Biochemist: How does a small helical binder hold on to a surface where acidic side chains lie among exposed hydrophobic ones? That is the problem posed by this target, a HicB-like antitoxin domain-containing protein.

The target sequence is: MTQFVYPAMLTADEKDGGFVVTFRDLPEAITQGNSWEEALNEAADCLEEAIALRIDDRLEIPQPSQPKNQEYLVAVPAQTAIKATLYLAMREKGISKAQLASTLNIHEKEVRRILDPHHATKLSTMERTLGVLGQRIELQITAK

The starting minibinder is: MPKNGKNLTDKEKEDYIEELLEVVKTGENLSEYIKNAKEVKKTTDDPEFKKQLLRIFLMMQFLKFGQIEQFKEFFMK

The two are predicted to dock like this:
């Protein structure tokens, strides 16, 4: 199953100090932090932003590569990962927003909000929407 | 440069976007503007302004840290 956990490389920035974060699966997701911890926090934010913009632009979201040595796994924050799942499911199934609205018995405007990666949506609403698309959320909690 | 994204007028937002685009064009003061844009995008409550900021912020990061070939892939298409 596709997971929204992407390998990142943290490279010391000898010129400005700190660490530059890059994602080979999402080249546009590049950022920097002044310390290792800050860089990892920025990595999650940057990854989330890159995913959200790909949804906005109706672009492909590549599957995560397996990590290489010296790469660190960074998870897309949960809400954005679920929004990306909804986006990919609708794209794969060819389901329109109007069809989804009809099945959920809600207005199409609400469907647009559910699918909008920049709009906060309750988890219960996202679970119900995924269910209509034939999917369910399974959680995996891992150590940092 | 505003201190953060709070309480900006539409004119101030437009002026800031133009200022950031000029930074992308010239490549001057990227470190200062990346730091500033990070704060503005995190604190604004205007979703359309935030979306514009996210795009320009990634462009500035790419100019500072990225490779030119990848820049074309994301910002010229």
């Amino acid at each position: 199953m596709t997971q929204f956990v992407y390998p990142a490389m943290l490279t010391a920035d000898e010129k400005d100090g700190g660490f530059v974060v890059t994602f080979r699966d999402l080249p546009e997701a590049i950022t920097q932090g002044n310390s290792w911890e800050e860089a990892l926090n920025e990595a999650a934010d940057c990854l989330e932003e890159a995913i959200a913009l790909r949804i906005d632009d109706r672009l492909e979201i590549p599957q995560p590569s397996q990590p290489k040595n010296q790469e660190y796994l960074v998870a897309v924050p949960a809400q954005t990962a679920i929004k990306a799942t909804l986006y990919l499911a609708m794209r794969e199934k060819g389901i329109s927003k109007a069809q989804l609205a009809s099945t959920l018995n809600i207005h199409e405007k609400e469907v647009r909000r559910i699918l909008d990666p920049h709009h906060a949506t309750k988890l219960s609403t996202m679970e119900r929407t995924l269910g209509v698309l034939g999917q369910r959320i399974e959680l995996q909690i891992t150590a940092k | 440069m505003p201190k953060n994204g709070k309480n900006l007028t539409d004119k101030e937002k437009e002026d800031y976007i133009e200022e950031l685009l000029e930074v992308v064009k010239t490549g001057e003061n990227l470190s200062e503007y990346i730091k500033n844009a990070k704060e503005v995008k995190k604190t604004t409550d205007d979703p359309e302004f935030k979306k514009q900021l996210l795009r320009i912020f990634l462009m500035m990061q790419f100019l500072k840290f990225g490779q030119i070939e990848q820049f074309k892939e994301f910002f010229m298409k």

Structural biologist: The structures and every shift in binding come from computation, with nothing measured. At the start, binder Leu54 and Leu58 lie against Leu53 on a target helix, while binder Phe62 and Phe65 cover a patch around the target's strand residue Ile30. Binder Lys38, Lys41, Arg55 and Lys64 form salt bridges with target Glu42, Glu49, Asp57 and Asp16, respectively. Each trial is compared with the best design so far, which we call the reference.

Biochemist: What does K38H/K64R do in the first trial?

Structural biologist: Computed binding stays about level. In the binder's second helix, His38 replaces the salt bridge to target Glu42 with a hydrogen bond. In the third helix, Arg64 pairs with target Asp13 as well as Asp16, but approaches the target's positive Lys15. Gains and losses may cancel, and the start remains the reference.

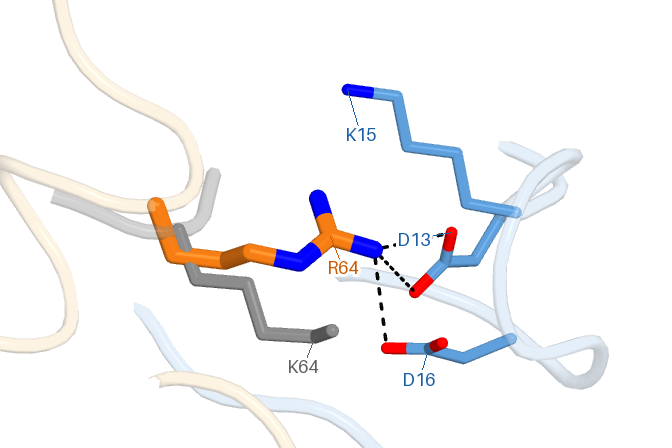
K64R is shown with target Asp13, Lys15 and Asp16, with the old side chain gray, the new one orange and target residues blue. Each close-up shows one of several predicted models, with close polar atoms joined by dashes; a bond that most other predictions lack is treated as absent in the text.

Biochemist: What about F74K, in the fourth helix?

Structural biologist: It is predicted to be tolerated, but is not kept. Binder Phe74 touches the target's loop residues Pro27 and Glu28, whereas lysine finds no lasting partner. Binder Phe62 also loses touch with both, so these loop contacts seem to contribute little here.

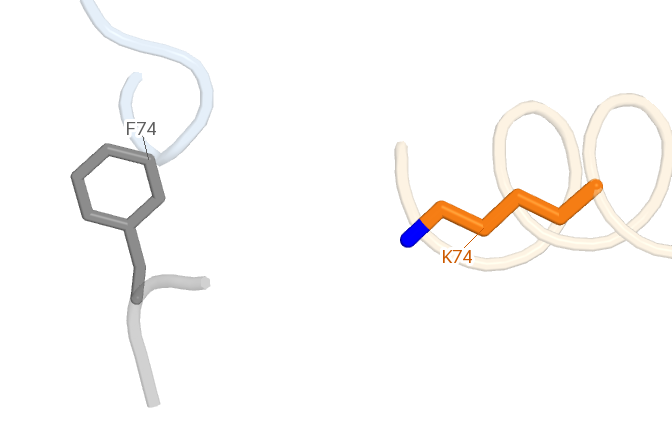
F74K is shown with the old binder laid onto the new pose and no target residue near enough to draw.

Biochemist: And L54S, in the third helix?

Structural biologist: Computed binding hardly moves, so the reference stands. Binder Leu54 rests against target Glu49 and Leu53, while the smaller serine hydrogen-bonds to Glu49. That bond, and a new contact from binder Leu58 to the same glutamate, may offset the lost packing.

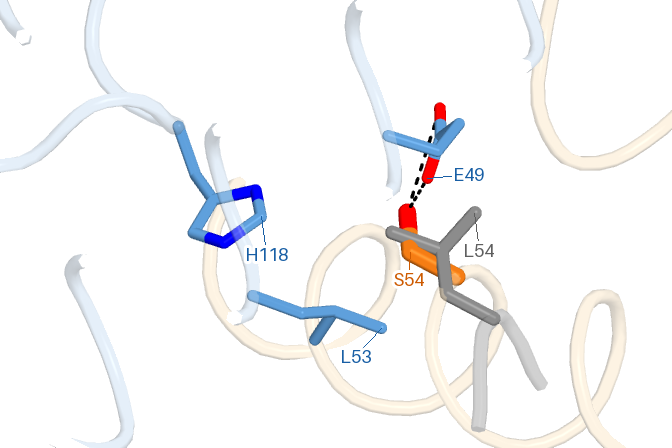
L54S is shown with target Glu49, Leu53 and His118.

Biochemist: How does F57L/Q61K fare?

Structural biologist: The pair is predicted to be neutral and is not adopted. Binder position 57 only grazes target Glu49 with either side chain. Further along the third helix, Lys61 gives up glutamine's contacts with target Ile30 and Thr31, including a hydrogen bond, for a salt bridge to Glu49. It looks like an even exchange.

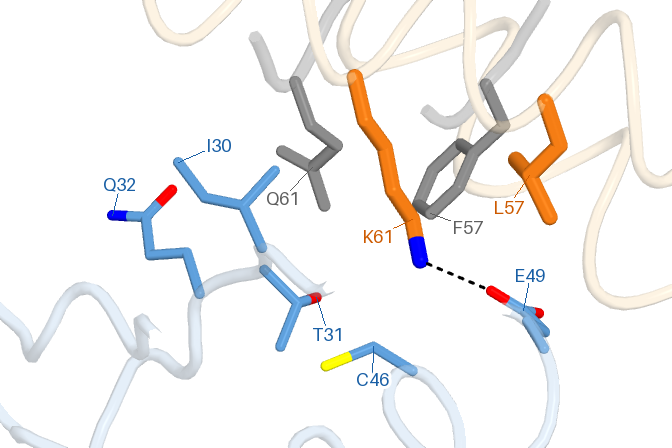
Q61K and F57L appear with target Ile30, Thr31, Gln32, Cys46 and Glu49.

Biochemist: What happens with K41N/L58Y?

Structural biologist: Computed binding is essentially unchanged, and the reference stays. Binder Asn41 loses lysine's salt bridge to target Glu49. Binder Tyr58 keeps leucine's contact with target Leu53, reaches Glu28 and hydrogen-bonds to the backbone of Cys46. One change could be masking the other.

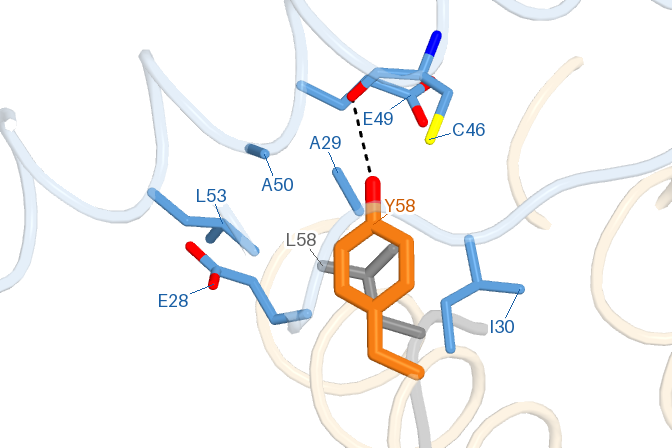
L58Y is shown among target residues including Glu28, Cys46, Glu49 and Leu53.

Biochemist: And K42R, in the second helix?

Structural biologist: It is predicted to make no real difference and is left out. Neither side chain at binder position 42 holds a steady contact with the target, and the positive charge is the same.

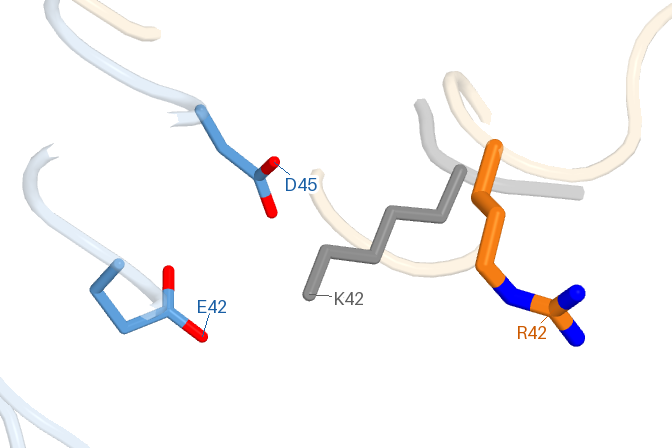
K42R is shown with target Glu42 and Asp45.

Biochemist: What does L54S/F57L give?

Structural biologist: Computed binding goes up, and this becomes the reference. Binder Ser54 lacks leucine's packing and only skims target Glu49 and His118, but binder Leu57 and Lys41 now rest against Glu49. Binder Pro47 meets the target's loop at His118 and His119, while binder Phe62 leaves target Pro27. Perhaps the smaller side chains let the third helix settle differently. L54S alone is neutral, as is F57L alongside Q61K, so the credit stays with the pair.

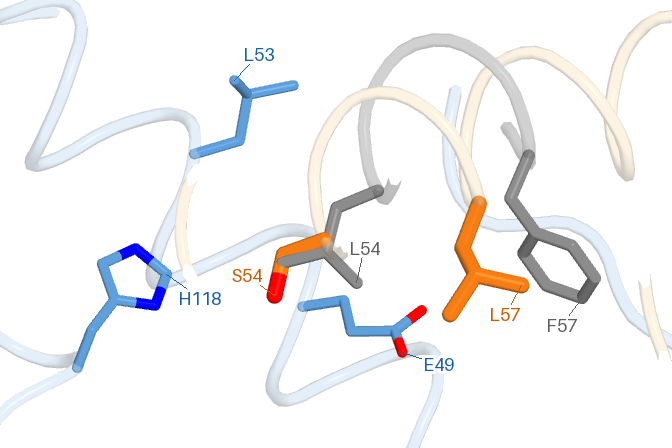
L54S and F57L appear with target Glu49, Leu53 and His118.

Biochemist: How does L58Y do on this reference?

Structural biologist: It is predicted to be severely damaging. Binder Leu58 lies against target Glu49 and Leu53, but the tyrosine variant cannot be placed reliably, leaving no new contacts to interpret. Tyrosine is tolerated alongside K41N in the starting design, so its effect apparently depends on the surrounding residues.

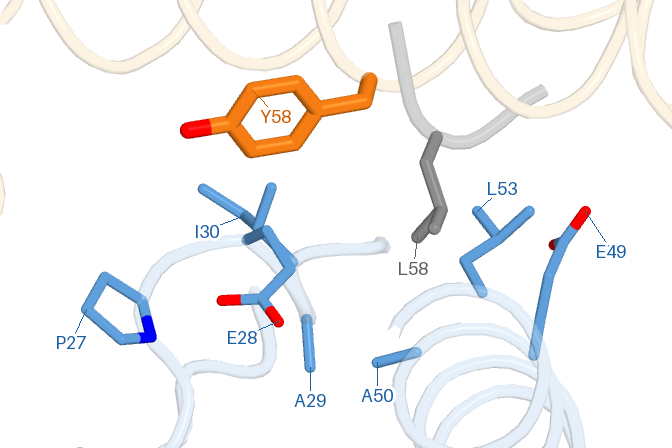
L58Y is shown with target residues including Glu28, Ile30, Glu49 and Leu53.

Biochemist: What about F65T, near the end of the third helix?

Structural biologist: Computed binding goes down sharply. Threonine touches the same target strand residues as phenylalanine, Val20, Ile30 and Gln32, but a short, polar side chain probably covers them much less well. The salt bridge from neighbouring binder Lys64 to target Asp16 also disappears. The reference keeps Phe65.

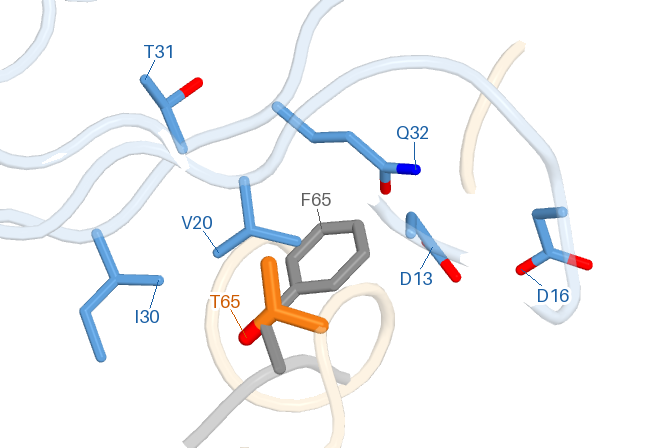
F65T is shown with target residues including Asp16, Val20, Ile30 and Gln32.

Biochemist: And F62W, one helical turn back?

Structural biologist: That change is predicted to be very damaging. Binder Trp62 still meets target Ile30 but touches Pro27 in place of Glu28. Binder Leu57 comes away from target Glu49, and binder Phe74 from target Pro27, suggesting that the larger ring disturbs the fit well beyond its own position.

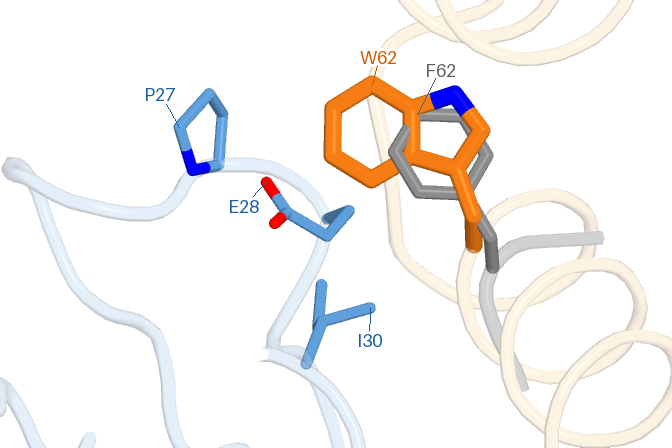
F62W is shown with target Pro27, Glu28 and Ile30.

Biochemist: What comes of L58S/F65W?

Structural biologist: Computed binding goes down, so neither change is kept. Binder Ser58 scarcely reaches target Glu49 and Leu53, which leucine covers. Binder Trp65 retains the strand contacts, adds target Thr31 and hydrogen-bonds to Asp13. Lost hydrophobic packing at 58 is a plausible cause, though this trial cannot separate the two changes.

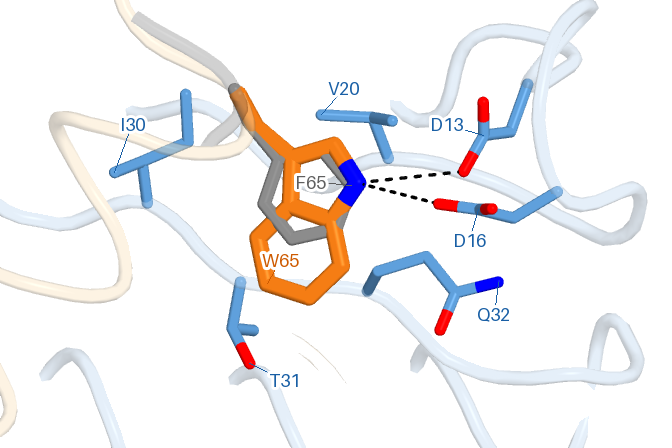
F65W appears with target residues including Asp13, Val20, Ile30, Thr31 and Gln32.

Biochemist: What does L58N do?

Structural biologist: A large drop in binding is predicted. No dependable arrangement of the complex emerges, so any explanation is tentative. Asparagine is close to leucine in size, but its amide may be costly to strip of water beside target Leu53.

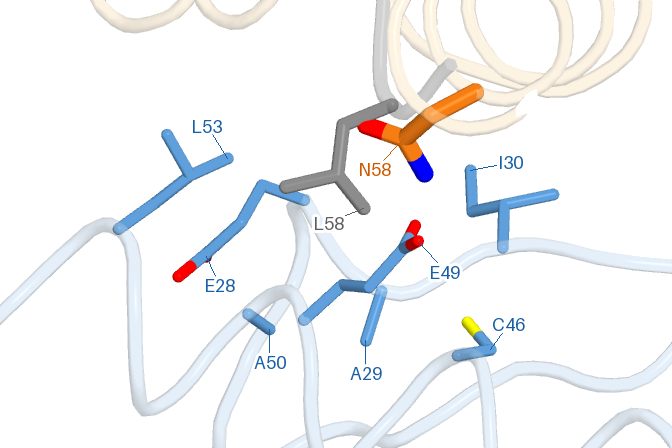
L58N is shown with target residues including Glu49, Ala50 and Leu53.

Biochemist: And L58M?

Structural biologist: Computed binding goes down, though less steeply. Binder Met58 keeps leucine's partners and adds target Glu28 and Ala50. However, binder Pro47 loses the target's His118 and His119, and binder Leu57 loses target Glu49. The longer side chain may gain local contacts at the expense of the overall fit. Leu58 stays.

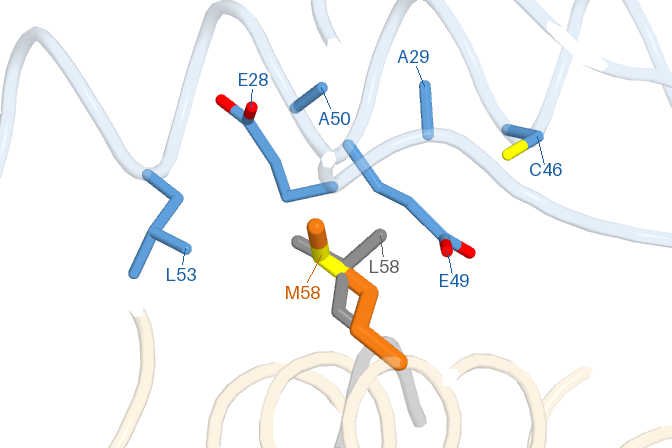
L58M is shown with target residues including Glu28, Glu49, Ala50 and Leu53.

Biochemist: How does the F65M/K77R trial turn out?

Structural biologist: It is predicted to be highly damaging, and the binder's placement becomes uncertain. In the reference, binder Phe65 covers the target's strand patch, while the terminal Lys77 has no stable partner. Losing the ring is the likelier cause, in line with F65T, but it is not isolated here.

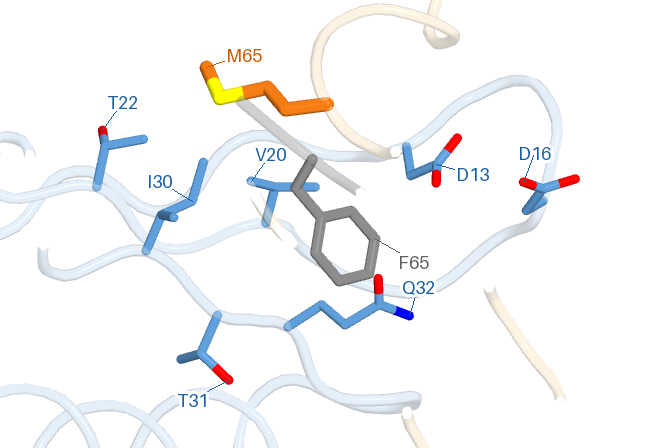
F65M appears with target residues including Val20, Ile30 and Gln32.

Biochemist: What about Y33K/L57R?

Structural biologist: Computed binding goes up markedly, and both changes enter the reference. Binder Arg57 lies against target Glu49 as leucine does, and adds a salt bridge to it. Arginine suits such a spot because it offers a hydrocarbon stem and a positive tip. Binder Lys38 also gains a salt bridge to target Asp45, and binder Leu58 reaches target Ala50. Position 33, in the second helix, has no persistent target contact before or after. The contacts point toward Arg57, but both changes add positive charge to a binder facing an acidic site, and neither is tried alone.

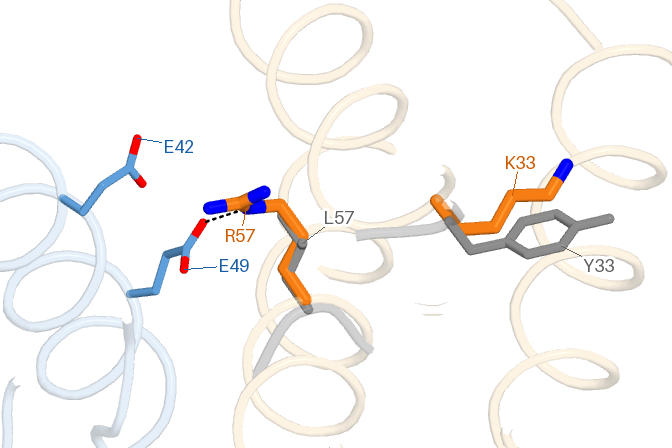
L57R and Y33K are shown with target Glu42 and Glu49.

Biochemist: And F62L?

Structural biologist: It is predicted to be advantageous and is carried forward. Binder Leu62 keeps phenylalanine's contacts with target Glu28 and Ile30. Around it, binder Gln61 and Gln67 reach target Ile30, and binder Gln70 reaches target Pro27, although binder Lys64 loses its salt bridge and Phe74 leaves that proline. Taken with the tryptophan result, this suggests that less bulk here lets the neighbours close in.

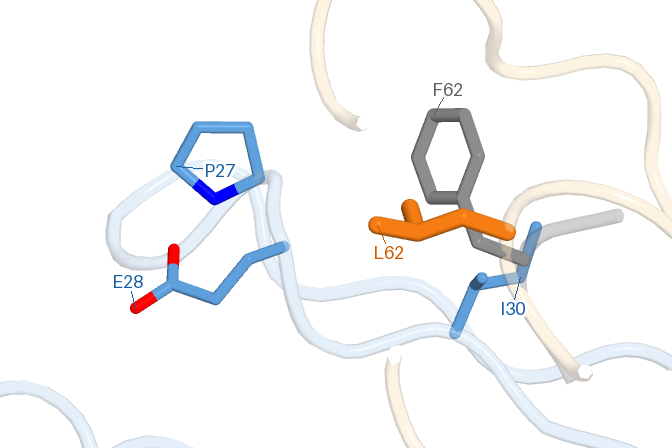
F62L is shown with target Pro27, Glu28 and Ile30.

Biochemist: What does S54R do?

Structural biologist: Computed binding holds steady, so serine stays. Binder Ser54 touches only target Glu49, whereas arginine also forms a salt bridge to target Glu48 and hydrogen bonds to His118 and the Pro117 backbone. Elsewhere, binder Leu58 loses target Ala50, and binder Phe74 loses target Leu53. Those losses, or the cost of immobilizing a flexible side chain, may absorb the benefit.

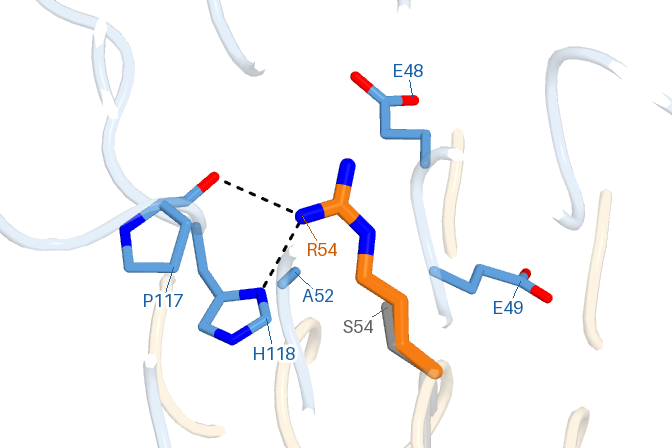
S54R appears with target Glu48, Glu49, Ala52, Pro117 and His118.

Biochemist: And Q70V, in the fourth helix?

Structural biologist: The change is predicted to be tolerated, without displacing the reference. Binder Val70 keeps glutamine's contact with target Pro27 and adds Glu28. As with F74K, contact with this loop seems to matter little.

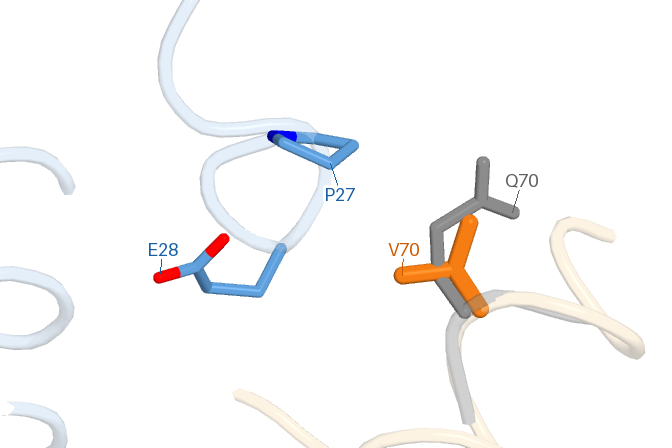
Q70V is shown with target Pro27 and Glu28.

Biochemist: Which design ranks highest overall?

Structural biologist: The one carrying Y33K/L54S/F57R/F62L relative to the start. Its computed binding is far better than the starting design's, and its interface is predicted with confidence.

Its sequence is: MPKNGKNLTDKEKEDYIEELLEVVKTGENLSEKIKNAKEVKKTTDDPEFKKQLSRIRLMMQLLKFGQIEQFKEFFMK

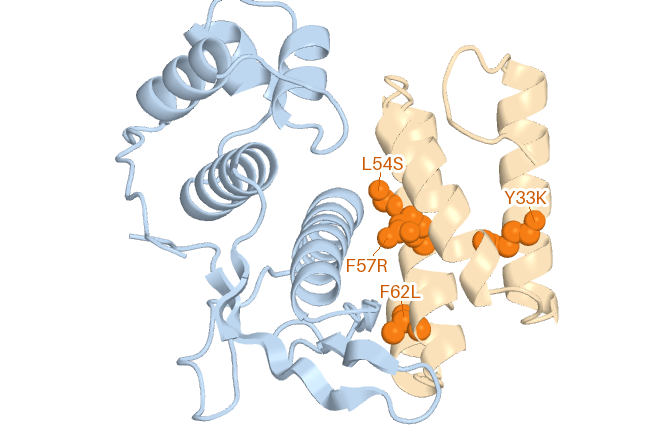
The whole final complex is shown with the target pale blue, the binder pale orange and the side chains that differ from the start as orange spheres.

Biochemist: So what does this target want from a binder?

Structural biologist: The predictions favor a closely fitted hydrophobic face on the binder's third helix. That means leucine at 58 against target Glu49, Ala50 and Leu53, leucine at 62 against Glu28 and Ile30, and phenylalanine at 65 over the strand patch around Val20 and Ile30. Beside that face they favor positive charge, with binder Arg57 and Lys41 pairing with target Glu49, binder Lys38 with target Glu42 and Asp45, and binder Arg55 with target Asp57. Serine suffices at binder position 54, and positions 42, 70 and 74 accept the replacements tried.

They argue against tryptophan at 62, giving up the ring at 65, and small polar residues or methionine at 58, where tyrosine is also risky. Extra contacts alone are a poor guide, since a side chain can touch more of the target while computed binding stays level or goes down.